# Fitting a minibinder to an RNase H family protein

A protein surface that mixes hydrophobic side chains with charged ones poses a chemical problem. A binder has to cover the greasy parts without stranding a charge away from water or pushing like charges together. The target here, an RNase H family protein from an unclassified Methylobacterium, presented such a surface across its helices, strands and loops.

Target sequence: MTEETPREVTVTFTGSCKGDPGPGSWEARLWEPATRKQDTATGDVPNTTNIRMELTAALEGILRMRAGASLTMIGSSYVVQGMNDWIAKWQANGWRKGGGGRVEHRELWEALVEAVKKHRSVTWRKI

Starting minibinder, 74 residues: DYYARFSGSDEFASDGYAEDLAAFLERLSELLEESRRRGASDEETEAVYRSWRRYFARRLRAEAERLARRRRAA

Structure prediction before any mutation:
């Protein structure tokens, strides 16, 4: 009868890496204040970079929430600026950096864009 | 590992979830294929996409089984 209200979930995502490249890890923590429910996902990668771990954490967090939610994604300023400020420019210019080279990790950025499309709204905030 | 753990709740499920996940899996395949055509794919990227596809395919199957169980229990 009544339409379901969108679930409001906060996703805190973190990634780290010793070296570049080097061993790294990622974590995504989901928290729904209204129900006090939470979920945590983690992983370790033996040869990766800090940026890959941050992007991976964001993607894993989004994908653990089923479609139709209102998400607040909280994490590194690099990922937040990318999603808020740089994605539209990159899509318009064929994914090129200001120096003429290709944007690194385009595949992870594009996966994030696709994952965001499944939700009612997604807000990106710096930690 | 990228696909270490999942703890989902039925309270987050929606009727389109399985279809959304299936579409996402197809999109991941397309993104990886495009990366290969550009010569931009590397072994770590390939492994990441493969493990995500395996993981999310398992989620899709588990969700279908859960929904079937709930329909019978109702």
């Amino acid at each position: 009868m009544t339409e379901e209200t969108p679930r409001e979930v906060t996703v805190t995502f973190t990634g780290s890496c010793k070296g570049d490249p080097g061993p790294g890890s990622w974590e995504a923590r989901l928290w729904e204040p209204a129900t006090r429910k939470q979920d945590t996902a983690t992983g370790d990668v033996p040869n990766t970079t800090n940026i890959r771990m941050e992007l991976t954490a964001a993607l894993e967090g989004i994908l653990r929430m089923r479609a139709g939610a209102s998400l607040t994604m909280i994490g590194s300023s690099y990922v937040v600026q990318g999603m808020n400020d740089w994605i539209a420019k990159w899509q318009a210019n064929g994914w090129r950096k200001g120096g003429g080279g290709r944007v690194e990790h385009r595949e992870l950025w594009e996966a994030l864009v696709e994952a965001v499309k499944k939700h009612r709204s997604v807000t990106w905030r710096k930690i | 590992d990228y696909y270490a753990r999942f703890s989902g709740s039925d309270e987050f499920a929606s009727d389109g979830y399985a279809e959304d996940l299936a579409a996402f899996l197809e999109r991941l395949s397309e993104l990886l294929e495009e990366s290969r055509r550009r010569g931009a794919s590397d072994e770590e990227t390939e492994a990441v996409y493969r493990s995500w596809r395996r993981y999310f395919a398992r989620r899709l199957r588990a969700e279908a089984e859960r929904l079937a169980r709930r329909r019978r229990a109702a």

All the structures were generated by a model, and the effects on binding were predicted from them rather than measured. Each mutant was made from the working design, meaning the best one so far, and compared with it. Changes always refer to binder residues.

## Aromatic rings near the target's L63 and R64

The predicted binding outcome for F56Q, set against the starting design, was a loss. F56, in the binder's second helix, had rested against the target's L63, and with glutamine there the model found no reliable placement for the binder. A polar amide was probably a poor substitute for a ring beside leucine.

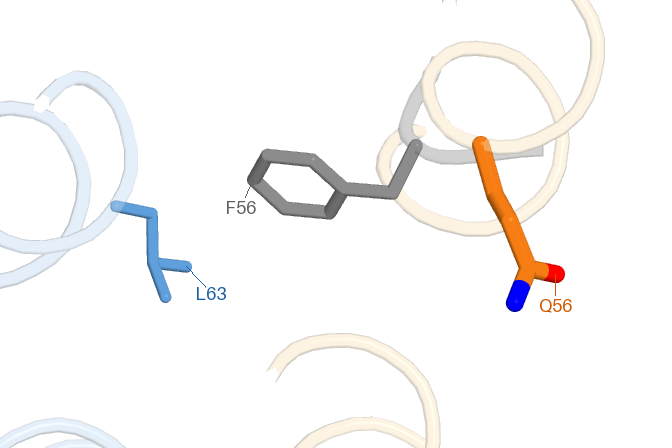
F56Q beside target L63, overlaid on the earlier pose, with the old side chain gray, the new one orange and the target blue. Dashes in these pictures mark polar contacts in a single prediction; the description keeps to bonds found in a majority of the models.

The F6Y mutant, also built from the starting design, was predicted to be the stronger binder. In the binder's strand, phenylalanine had lain against the target's R64, and tyrosine kept that contact while reaching target A41 too. Elsewhere, binder S14 gained a hydrogen bond to target R66, and binder F24 lost touch with target E114. A ring with a polar tip may suit this partly charged spot. F6Y joined the working design.

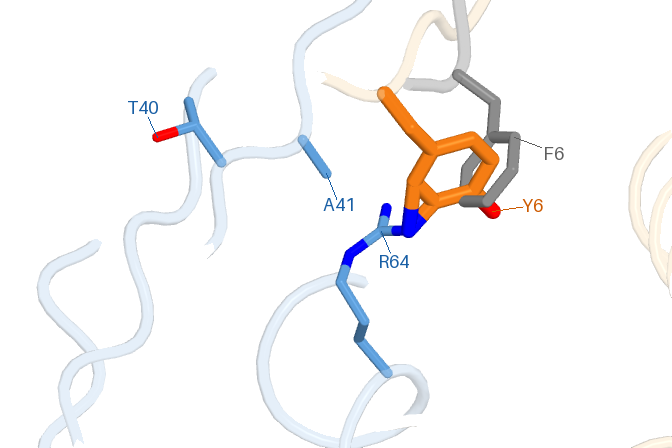
F6Y with target T40, A41 and R64, the old binder overlaid on the new pose.

## The first helix and outlying contacts

Computationally, the binder carrying S14K/Y17D/L31R bound less favorably than the working design. Binder S14 had hydrogen-bonded to target R66, binder Y17 had covered target L63 and R64, and binder L31 had touched target E114. With all three positions charged, no dependable pose emerged. Lysine near arginine and the missing ring were both plausible problems, but neither was isolated.

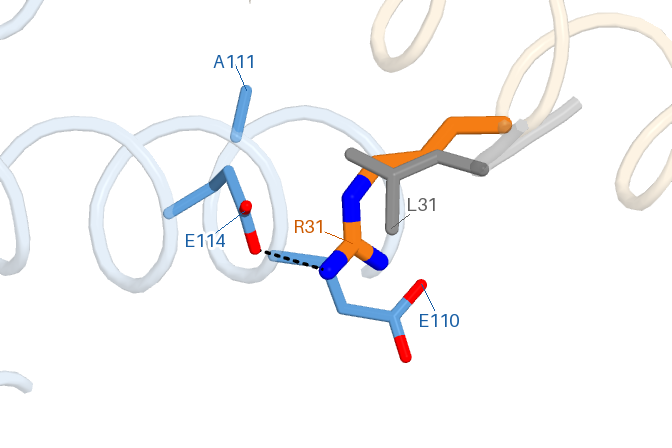
L31R near target E110, A111 and E114.

For Y17M, the modelled outcome was a wash. Methionine kept the contact with target R64 but gave up the one with target L63. A flexible hydrophobic chain could apparently do much of the ring's job in this pose. The working design kept its tyrosine.

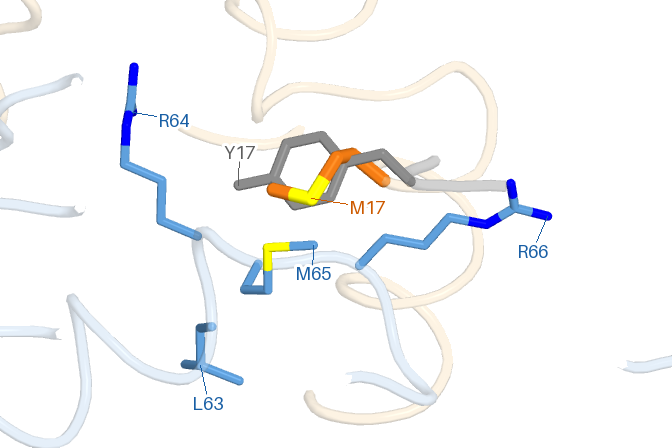
Y17M beside target L63, R64, M65 and R66.

Made from the same working design, F24L was the weaker binder in the prediction. The phenylalanine had sat against target L63 and A115, whereas leucine only grazed target L63 and A111. The binder also lost hydrogen bonds to target R66 and A67, though its D15 gained a salt bridge to that arginine. Leucine was probably too small to span this patch between target helices.

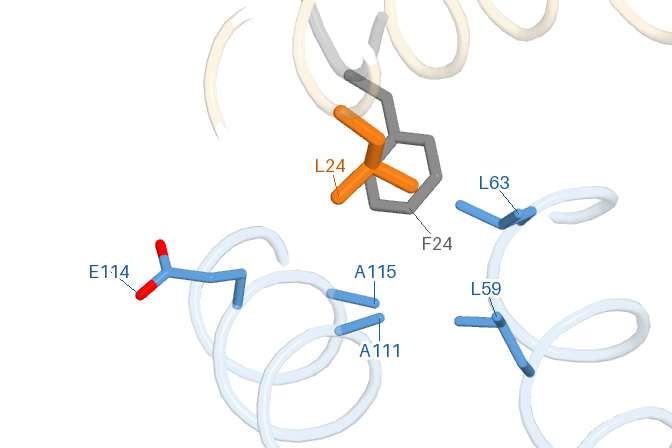
F24L among target L59, L63, A111, E114 and A115.

In the calculations, Y2I/S14T/R59I bound far less favorably than the working design. Binder Y2 had leaned on target V45 and T56, binder S14 had bonded to target R66, and binder R59 had formed a salt bridge with target E60 despite lying near target R64. The mutant could not be placed with confidence. Any relief of repulsion between the arginines seemed outweighed, although the blame could not be divided among the changes.

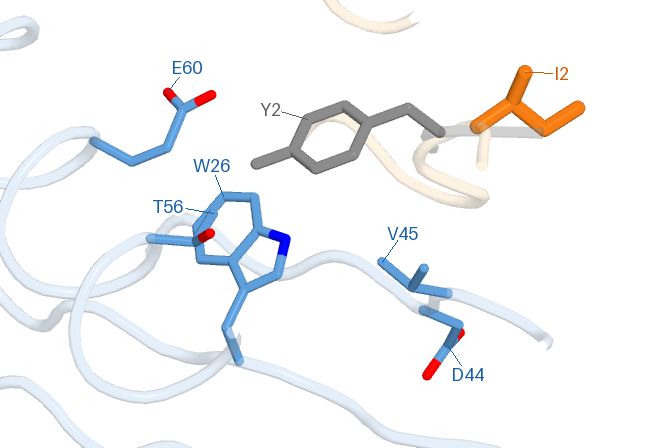
Y2I with target W26, D44, V45, T56 and E60.

The predicted result of L28R was a large loss. Binder L28 had only brushed target A111, yet arginine left the complex without a trustworthy pose. So slight a contact hardly explained the result. Perhaps a long, charged side chain did not fit there, or it disturbed the packing of the binder's own helices.

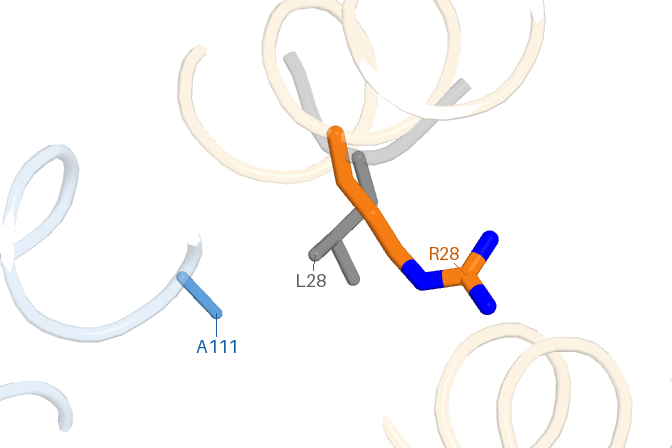
L28R near target A111, overlaid on the earlier pose.

## The binder's loops

The S41E mutant was predicted to be a much stronger binder than the working design. Neither serine nor glutamate held a steady target contact from this loop, but the pose shifted. Binder S14 gained a backbone-to-backbone hydrogen bond with target R64, binder Y17 bonded to target E60, and binder D20 settled against target L63. The hydrogen bonds to target R66 and A67 were lost, as was binder F24's contact with target L63. The benefit appeared to be indirect, and S41E was carried forward.

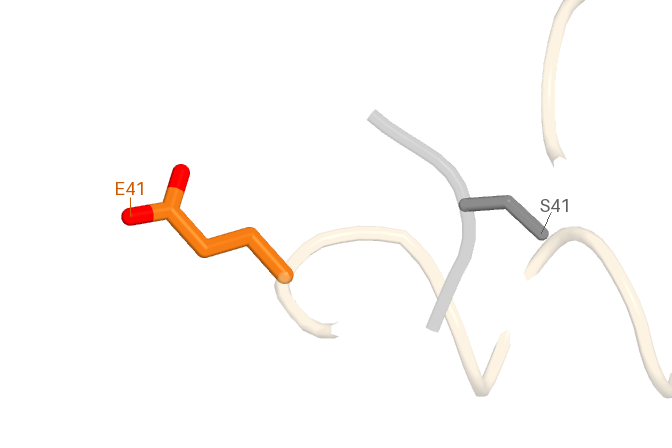
S41E, with the old binder overlaid on the new pose and no target residue close enough to draw.

As modelled, the binder carrying S14D bound much less favorably than this new working design. Aspartate made a salt bridge with target R66, but serine's backbone bond to target R64 disappeared as the pose moved. Binder Y17 also lost its bond to target E60, and binder D20 traded a salt bridge with target K118 for one with target R66. In this setting, the new charge pairs apparently did not repay what was lost.

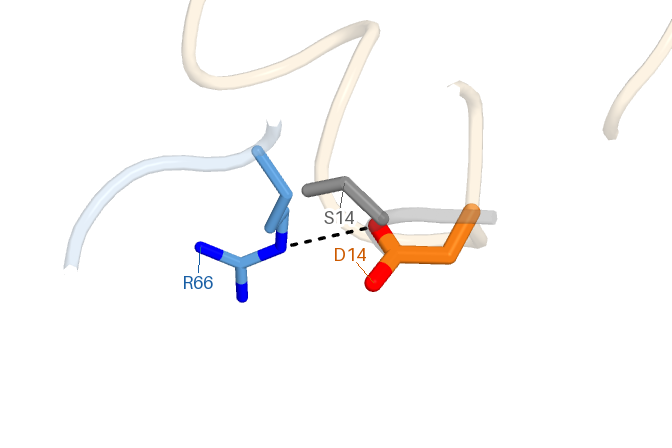
S14D beside target R66, the old binder overlaid on the new pose.

## Helix against helix

For Y17M/A23E/Y49F, the computed outcome was a loss. Methionine lay along target R64, M65 and R66 but could not reproduce tyrosine's hydrogen bonds to target E60 and R64. Binder position 23 had no steady contact before or after, while binder F49 kept target E107 and added target A111. The pose shifted, and binder E11 lost its salt bridge to target K37. No one change could be held responsible from this mutant alone.

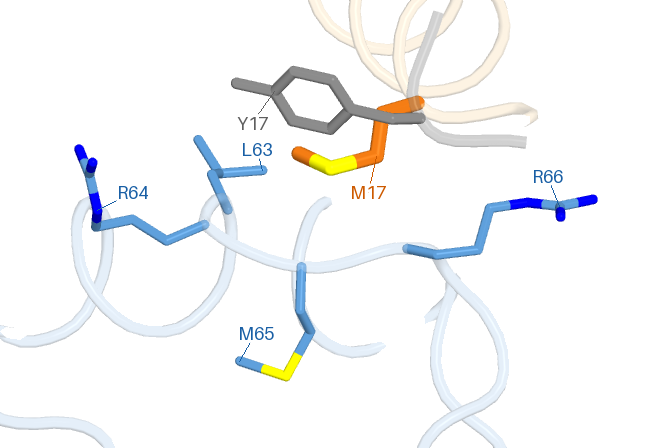
Y17M with target L63, R64, M65 and R66, the old binder overlaid on the new pose.

Built on the working design, L31Y was a far weaker binder by prediction. Both side chains touched target E107, but binder W52 lost its packing and hydrogen bond with that glutamate. The bulkier ring may have interfered with the tryptophan while adding little of its own.

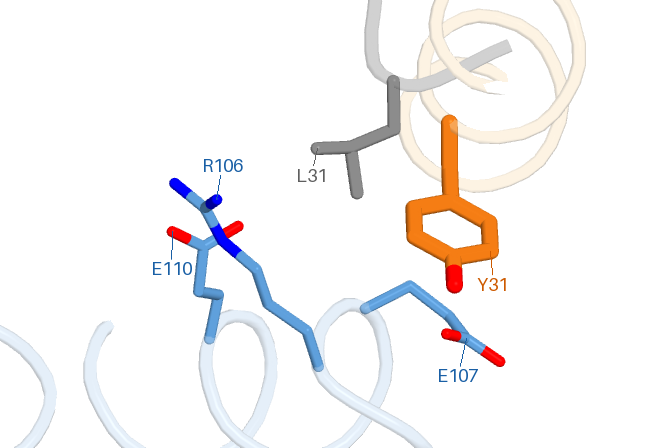
L31Y near target R106, E107 and E110.

Computationally, Y49F alone bound far less favorably than the working design. The ring still met target E107, yet the pose moved: binder S14 lost its backbone bond to target R64, and binder Y17 let go of target E60 and L63. The hydroxyl may have helped seat the second helix against an acidic surface, although the local contacts did not show how.

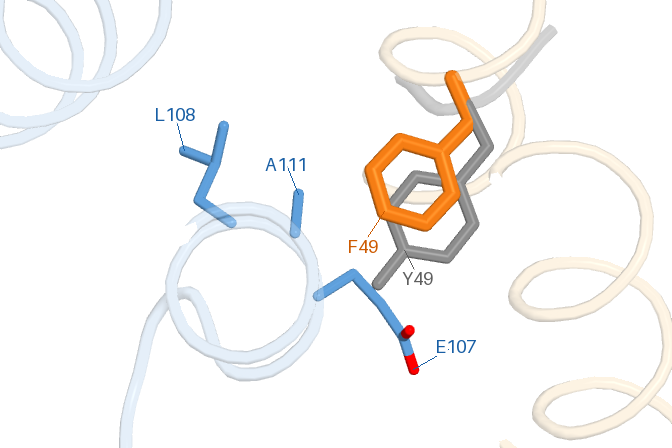
Y49F with target E107, L108 and A111, the old binder overlaid on the new pose.

## The strand edge and the helical face

The expected effect of S7R on binding was a large loss. Serine had skimmed target T40, and arginine made only glancing contact with target T40 and T42. Binder Y55 and F56 even gained contacts, with target E60 and L59 respectively. The contacts left this result unexplained.

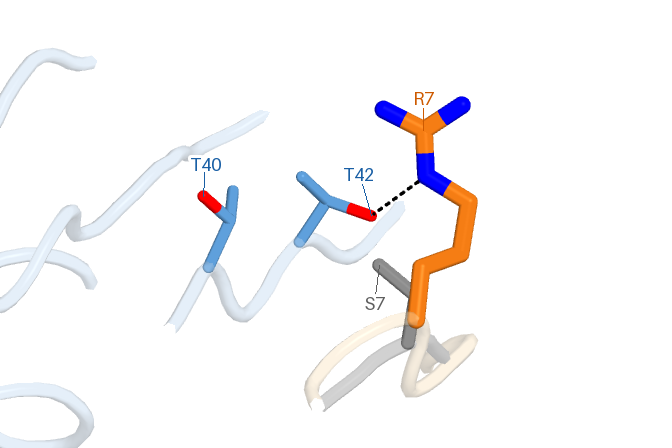
S7R beside target T40 and T42.

The F24L/E34T/Y55H mutant was predicted to be much weaker than the working design. Binder F24 had rested on target A111, binder E34 had paired with target R106, and binder Y55 had hydrogen-bonded to target W26 while touching target V45. No convincing pose remained. F24L had already been unfavorable in an earlier design, but the other changes could also have contributed.

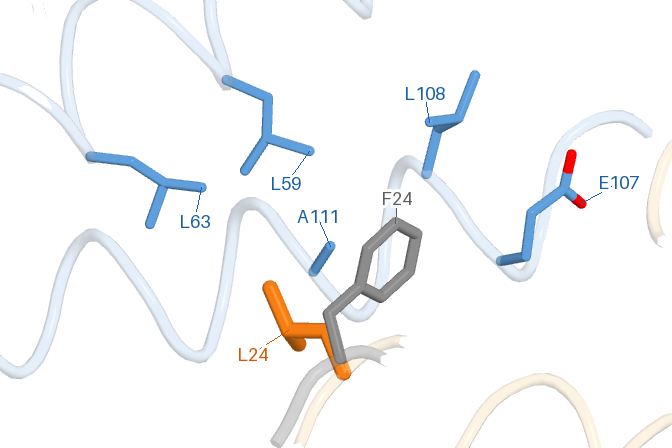
F24L among target L59, L63, E107, L108 and A111, overlaid on the earlier pose.

In the model, the binder carrying G8A/S14D/V48G bound more favorably than the working design. Binder G8 had scarcely reached target D39 and T40, whereas alanine nestled against target A41 and R64. Binder D14 again exchanged the backbone bond to target R64 for a salt bridge with target R66. Binder V48 had contacted target R52, while glycine only brushed target E107.

The pose shifted, adding backbone hydrogen bonds from binder R5 to target D44 and from binder S9 to target R64, while binder E11 lost its salt bridge to target K37. Since S14D alone had been strongly unfavorable, its companions seemed to alter the setting, but neither was tested separately. All three changes entered the working design.

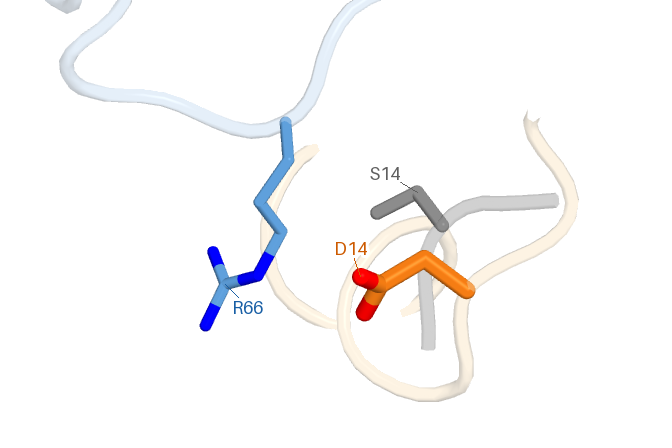
S14D with target R66, the old binder overlaid on the new pose.

Against this working design, the predicted outcome for S7R was a wash. Serine and arginine made the same backbone-to-backbone hydrogen bond with target T42, and binder F12 gained a contact with the target's R7. A residue that bound through its backbone may have been freer to vary in this pose. Serine stayed.

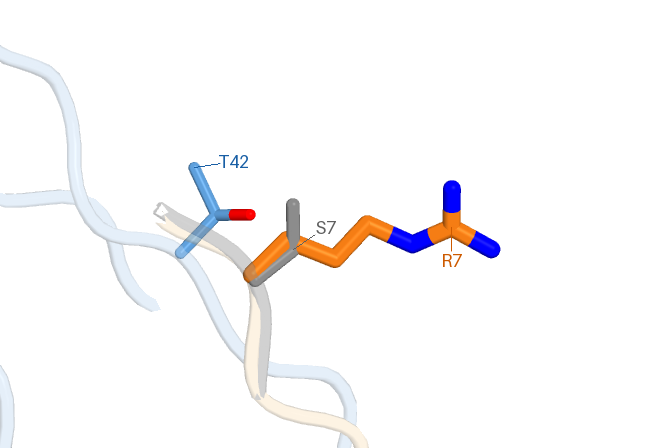
S7R beside target T42.

## The whole interface

The best design overall carried F6Y/G8A/S14D/S41E/V48G. It was predicted to bind far better than the start, and its interface was modelled with confidence.

Final sequence: DYYARYSASDEFADDGYAEDLAAFLERLSELLEESRRRGAEDEETEAGYRSWRRYFARRLRAEAERLARRRRAA

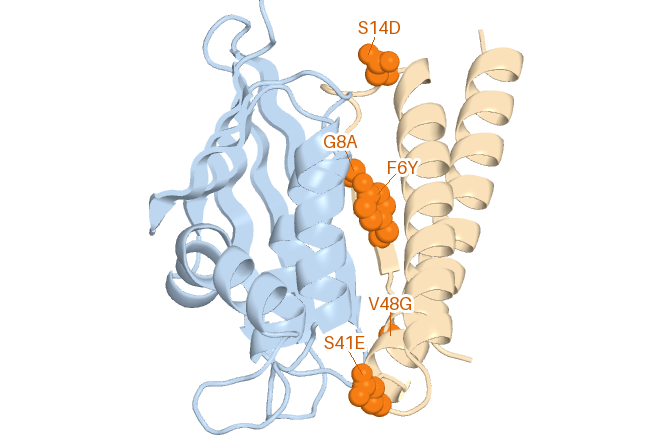
The final complex, with the target pale blue, the binder pale orange and the side chains that differ from the start as orange spheres.

The predictions favored aromatic side chains over the target's hydrophobic helical surface: binder F24 on target L63, A111 and A115, and binder F56 on target L59 and L63. They preferred tyrosine to phenylalanine at binder positions 6 and 49, both of which ended up beside target glutamates. Binder F12 and W52 also packed into the interface, but were never varied.

Along the strand, the favored design paired its backbone with target T40, T42 and D44 and set a small alanine, binder A8, against target A41. Acidic binder residues met the target's basic ones: D14 and D20 reached target R66, and E41 reached target R102 in the final pose. Binder R27 and R59 complemented target E114 and E60.

The predictions argued against shrinking binder F24, putting a polar amide at position 56, removing the hydroxyl of Y49, or introducing arginine at 28 or tyrosine at 31. New charges at binder positions 7 and 14 were tolerated in one setting and costly in another, so they were best judged together with the surrounding sequence and pose.